Designing a minibinder for an anti-anti-sigma factor

The target is an anti-anti-sigma factor from Vibrionaceae, or possibly one domain of it. The binding site is a mostly helical surface that mixes hydrophobic and polar side chains.

Target sequence: MDCLLGESLEISTVMDAKIQYAEWLKQSSLLRVNASQVSKVDTAGVQLLASLFVSAKQLNVAIELSESSAVLTEAFVTLGLTSVFNDETDG

Starting binder, 94 residues: ESRAERLAKKVKKRFEEKGIDVEIETAENPEDRKNPFLYILDSPDYIAFYVRIKDKKGEEYELLFLFDLKEIDDDDDSIDRFVNFQVDDIVRNL

Predicted structure:
């Protein structure tokens, strides 16, 4: 299932994103998350995205991240979450 | 006191220092699983908990704090800086 992230992963968007991420976990056993449009992030947005990846692994839903931008990749490093997103796939 | 409780106390303290009302849930309760992926976690690899805050306009947010214990230095000063950075970023963007 192809899952396109919005442009903003920020506290202003996390409540809507939470609903959408929960729906993705219900709909498929494989989530291909695409970050090509992500241009703005904050701690709340990146933390919610990390929780999606950890939750998917706990539910045996295969998950991968593709086309991560520099801003998002730098946030992974800053928050100490690089391993969450780069388990066996390129980020 | 558990690692999750210790981290939650640090998060709560920093929000309170910023004047933000905060409620944190660190205890696991299987009967309260209303969100399939927002699970409270205290494991060898991860600590996660919910933080419910109310901003100055009265808007409420349910935020997840997830810590990958393999990527965090475990001395108290490093933990404090890591917690304070994240809380300060959240408050700045409210």

All structures and binding outcomes here are computed by a model, and none is measured in an assay. Each design mutates the parent sequence, meaning the best binder so far. Residues belong to the binder unless marked as the target's.

1. Does a design changing asparagine 35 to glutamate, phenylalanine 37 to valine, leucine 64 to methionine and glutamate 71 to alanine at least equal the parent sequence? Prediction: yes, it roughly matches it. The loop residue Phe37 fills a broad patch including target Tyr21, Leu25, Leu48 and Leu52, whereas valine keeps only a backbone hydrogen bond to target Ser55. Ala71 loses hydrogen bonds to target Thr82 and Ser83. Met64 still meets target Ser51 and Glu35 reaches target Lys18, but the contacts leave it unclear why the losses cost so little.

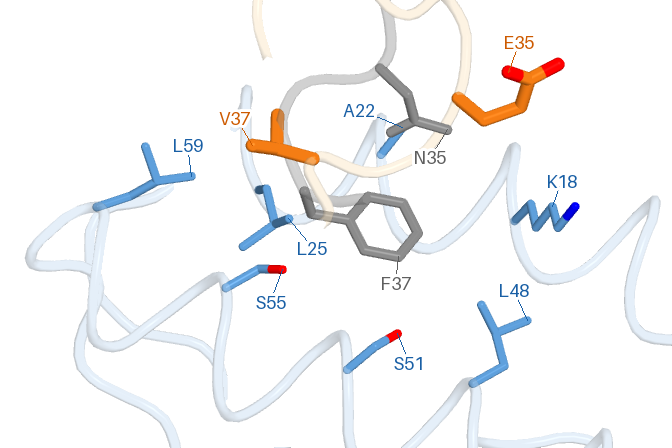
Phenylalanine 37 to valine and asparagine 35 to glutamate near target Lys18, Leu25 and Ser55, with old side chains gray, new ones orange and target residues blue. Here and below, any dashes link polar atoms that lie close in one sampled model; some don't hold up in repeat predictions, and the text doesn't count them.

2. Is changing phenylalanine 37 to leucine, phenylalanine 65 to methionine, phenylalanine 82 to tyrosine and leucine 94 to valine favourable for binding? Prediction: unfavourable. Leu37 keeps most of the ring's packing but loses target Ser55, while Tyr82 adds a hydrogen bond to the backbone of target Leu79. Positions 65 and 94 remain peripheral. Valine gave up more at 37 without penalty, so no culprit is evident.

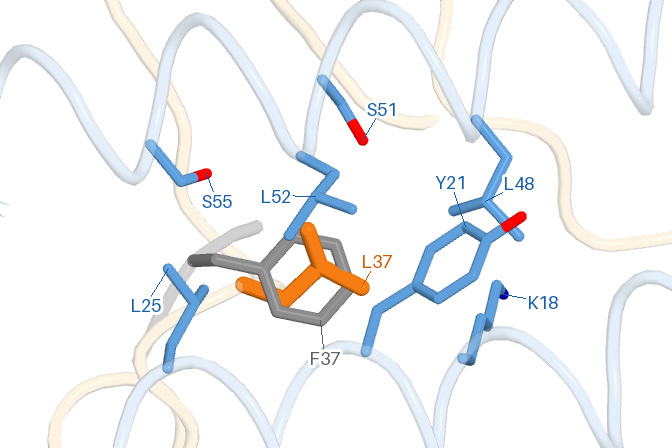
Phenylalanine 37 to leucine beside target Tyr21, Leu25, Leu48 and Leu52.

3. Would changing leucine 66 to isoleucine and glutamate 71 to glycine engage the target better? Prediction: no, neither version binds better. On the third strand, Ile66 keeps the backbone hydrogen bond to target Gln47 and packing against target Ala50 and Val54, adding target Ser51. Glycine removes the Glu71 hydrogen bonds, which again appear dispensable.

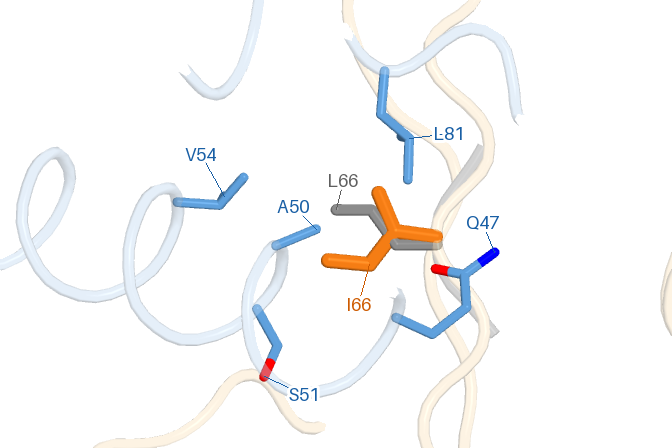
Leucine 66 to isoleucine near target Gln47, Ala50, Ser51 and Val54.

4. Can a design with leucine 63 to alanine, aspartate 68 to histidine, phenylalanine 85 to isoleucine and leucine 94 to valine keep up with the parent sequence? Prediction: yes, it is about level. Ala63 pulls back from target Ile11 as Val94 settles against it. His68 hydrogen bonds to target Ser83 in place of Glu71, and Ile85 only grazes target Thr78, where the ring rested. These exchanges may balance.

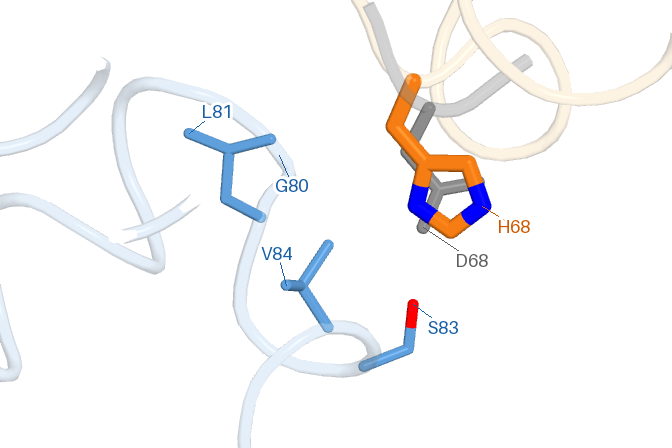
Aspartate 68 to histidine near target Ser83 and Val84.

5. Do tyrosine 46 to phenylalanine and phenylalanine 85 to asparagine help or hurt binding? Prediction: neither, they look neutral. On the second strand, Phe46 retains target Val84 but loses target Val54. Asn85, on the second helix, leaves target Thr78. Neither the hydroxyl at 46 nor the ring at 85 seems essential.

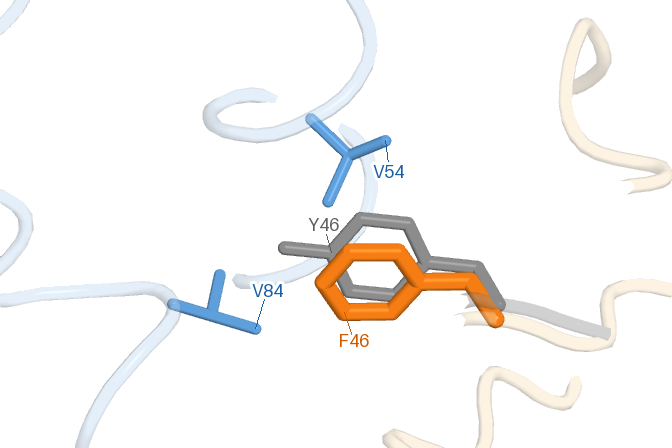
Tyrosine 46 to phenylalanine beside target Val54 and Val84.

6. Is a design with phenylalanine 37 to isoleucine, glutamate 62 to serine, aspartate 68 to glutamate and isoleucine 90 to glutamate preferred? Prediction: no, the parent sequence binds better. Ile37 holds only target Tyr21 and Leu25, and Glu68 takes over the bond to target Ser83. Ser62 trades a salt bridge with target Lys18 for contact with target Met15. Glu90 gains a hydrogen bond to the backbone of target Ala44 but brings negative charge near target Asp42. The lost salt bridge and that repulsion are plausible causes.

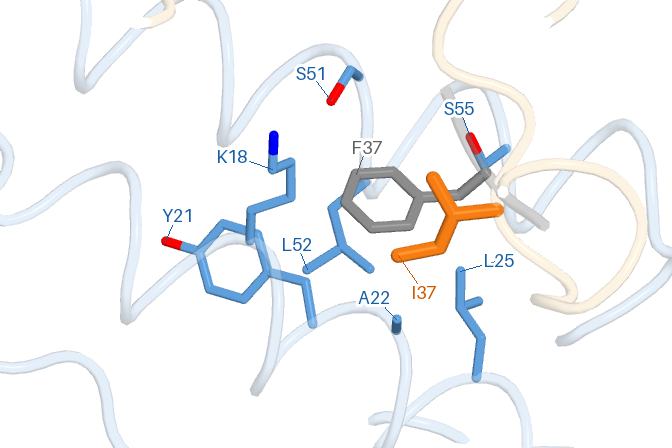
Phenylalanine 37 to isoleucine near target Tyr21 and Leu25.

7. With tyrosine 46 to methionine and isoleucine 90 to arginine, is the binder at least as good as before? Prediction: no, it falls far short. Met46 merely brushes target Val84, Arg90 loses the packing against target Thr43, and Gln86 no longer hydrogen bonds to target Gln47. A flat ring at 46 and a compact hydrophobic group at 90 may fit better than these flexible chains, though their effects cannot be separated.

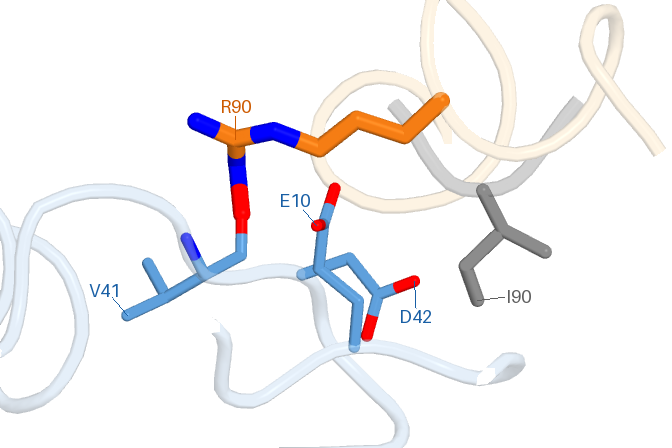
Isoleucine 90 to arginine near target Glu10, Val41 and Asp42, with the old binder laid onto the new pose.

8. Are tyrosine 61 to glutamine and phenylalanine 65 to arginine favourable or unfavourable? Prediction: strongly unfavourable. In the parent sequence, Tyr61 lies against target Ile11 and Phe65 hardly reaches target Gln47. The mutant cannot be placed reliably, so its contacts are unknown. Replacing two aromatic residues with polar ones could disturb the interface or the binder's own third strand.

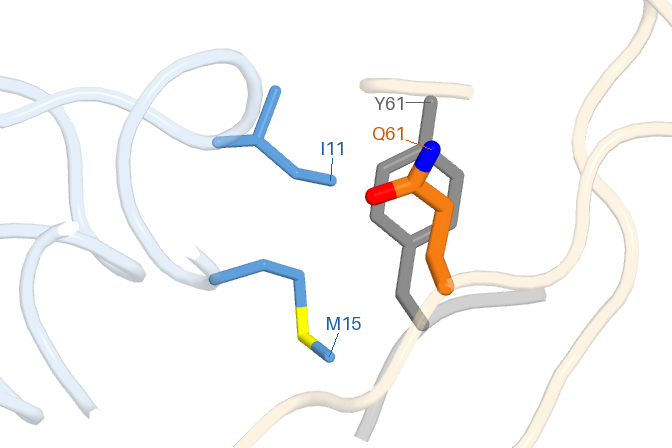
Tyrosine 61 to glutamine near target Ile11 and Met15.

9. Would leucine 66 to glycine and isoleucine 90 to valine be preferred for engaging the target? Prediction: no, they bind about equally. Gly66 gives up target Ala50 and Val54 but keeps its hydrogen bond to target Gln47, which needs no side chain. Val90 preserves the hydrophobic contact with target Thr43.

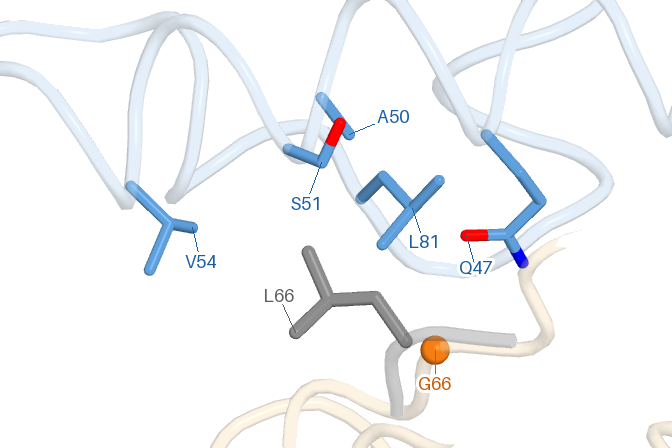
Leucine 66 to glycine near target Gln47, Ala50 and Val54.

10. Does a design with phenylalanine 82 to leucine and asparagine 93 to isoleucine reach the standard of the parent sequence? Prediction: yes, it about equals it. Leu82 covers target Leu79 as the ring did, suggesting that an aliphatic group suffices. Ile93 moves into contact with target Ile11 and Asp42, while Tyr46 loses target Val84.

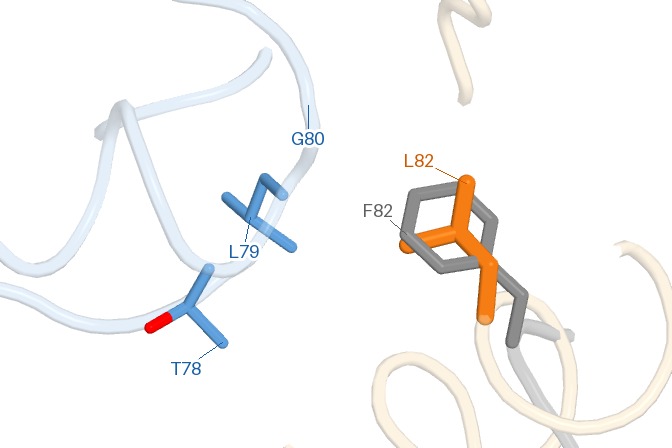
Phenylalanine 82 to leucine beside target Thr78, Leu79 and Gly80.

11. What do isoleucine 40 to proline and serine 43 to asparagine do for binding? Prediction: they are favourable, and this design becomes the parent sequence. Neither original loop residue contacts the target consistently, nor does Asn43. Pro40, however, makes a backbone hydrogen bond to target Gln58, and Leu66 gains target Leu81. Proline restricts the backbone and may steady the loop, though it is not tested alone.

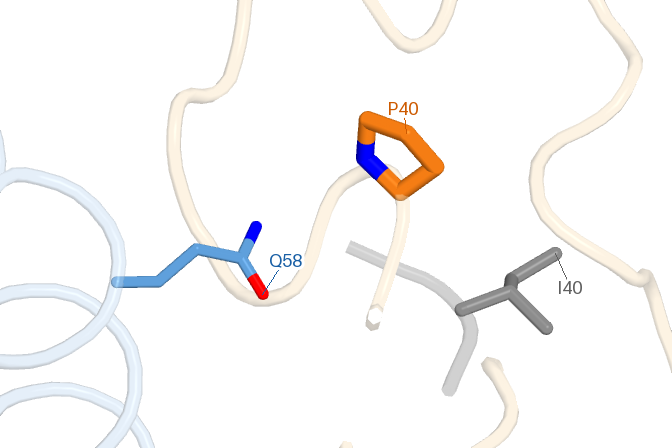
Isoleucine 40 to proline near target Gln58, with the old binder laid onto the new pose.

12. Is a design with aspartate 42 to asparagine, tyrosine 50 to leucine, leucine 64 to aspartate and leucine 66 to isoleucine preferred to this new parent sequence? Prediction: yes, it binds better, and all four mutations carry forward. Leu64 simply rested on target Ser51. Asp64 hydrogen bonds to it, meets target Leu48 and forms a salt bridge with target Lys18. Ile66 and Tyr39 also gain target Ser51, while Leu38 loses several contacts. Asn42 and Leu50 make little or no contact. The short carboxylate suits its polar neighbours and is a likely, though unproven, contributor.

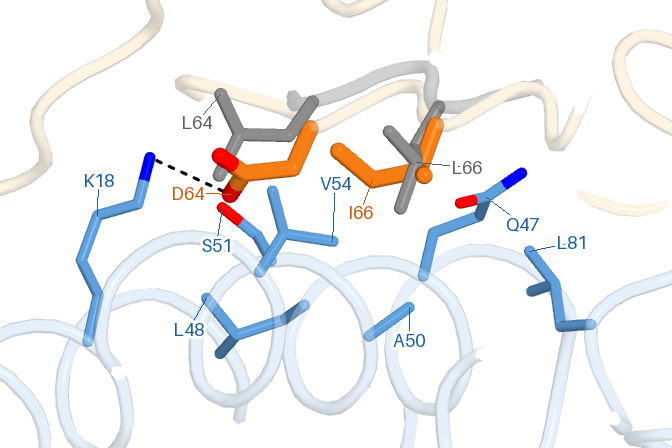
Leucine 66 to isoleucine and leucine 64 to aspartate near target Lys18, Gln47, Leu48 and Ser51.

13. Does changing leucine 38 to glutamate, asparagine 43 to phenylalanine, leucine 63 to methionine and leucine 94 to phenylalanine at least match the parent sequence? Prediction: no, it falls far below. Glu38 abandons the hydrophobic contact with target Leu59, and Met63 loosens from target Ile11. Phe94 keeps that isoleucine, and Phe43 reaches target Lys57. The unmutated Asp64 loses its salt bridge, so the damage may spread beyond the mutated positions.

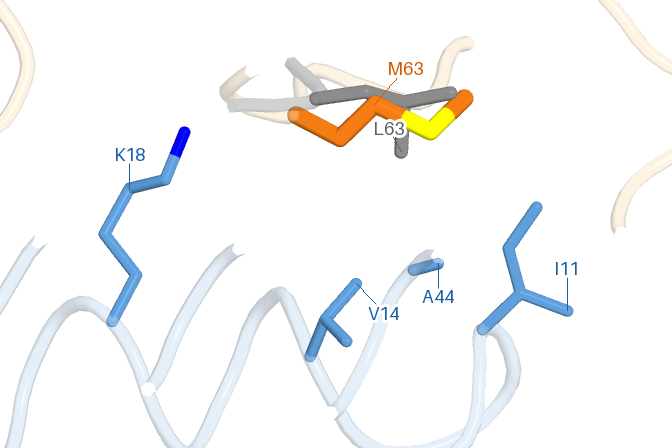
Leucine 63 to methionine near target Ile11, Val14 and Ala44.

14. Are tyrosine 61 to arginine, aspartate 64 to glutamate, isoleucine 66 to serine and glutamine 86 to alanine good for binding? Prediction: no, they are strongly unfavourable. Arg61 scarcely touches target Ile11. The longer Glu64 keeps the salt bridge but loses target Leu48 and Ser51. Ser66 exchanges packing for another hydrogen bond to target Gln47, while Ala86 loses both that glutamine and target Leu79. Since glycine was tolerated at 66, the other losses may matter more.

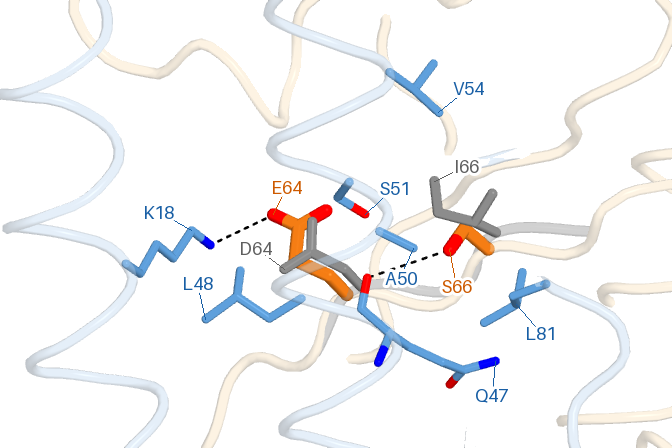
Isoleucine 66 to serine and aspartate 64 to glutamate near target Lys18, Gln47 and Ser51.

15. Would tyrosine 39 to leucine and aspartate 68 to arginine be the better choice? Prediction: no, the parent sequence binds better. Leu39 lacks the hydroxyl to bond with target Ser51. Arg68, replacing a marginal contact, gains a hydrogen bond to target Ser83 and a salt bridge with target Asp90. However, Ile66 and Glu71 both lose target Leu81, so the new bonds may come at the expense of nearby packing.

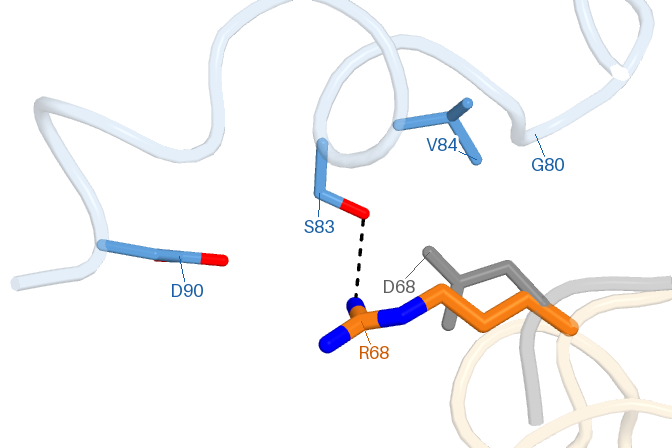
Aspartate 68 to arginine near target Ser83, Val84 and Asp90.

16. Does a design with tyrosine 39 to leucine and lysine 54 to arginine hold its own against the parent sequence? Prediction: yes, it roughly matches it. The bond to target Ser51 disappears again, and position 54 has no lasting target contact either way. That makes Arg68 the likelier cause of the previous decline.

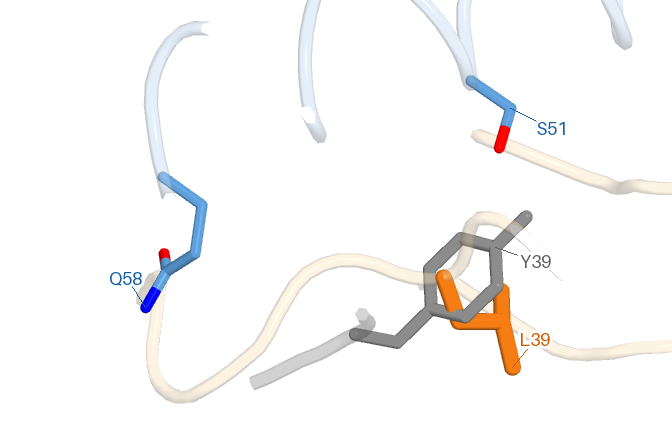
Tyrosine 39 to leucine near target Ser51 and Gln58.

Design 12, which includes the mutations of design 11, is the best overall. It has a confidently modelled interface and is predicted to bind far better than the starting binder.

Final sequence: ESRAERLAKKVKKRFEEKGIDVEIETAENPEDRKNPFLYPLNNPDYIAFLVRIKDKKGEEYELDFIFDLKEIDDDDDSIDRFVNFQVDDIVRNL

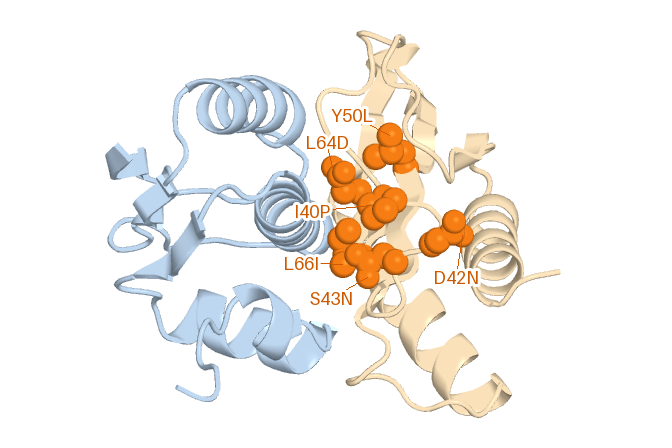
The final complex, with the target pale blue, the binder pale orange and side chains that differ from the start as orange spheres.

The predictions favor a third strand that pairs acidic residues at 62 and 64 with target Lys18, with the short Asp64 also reaching target Ser51 and the backbone at 66 bonding to target Gln47. They also favor aromatic rings at 46 and 61 against target Val84 and Ile11, leucine at 38 against target Leu59, and proline at 40. On the second helix, they support a hydrophobic group at 82 for target Leu79, glutamine at 86 for target Gln47, and isoleucine or valine at 90 for target Thr43. Phe37 covers a broad hydrophobic patch, although one design tolerates valine there, and positions 39, 71 and 85 appear forgiving.

The predictions discourage charge at 38 or 90, glutamine or arginine at 61, and arginine at 68. Because every design combines mutations, each of these preferences remains an inference.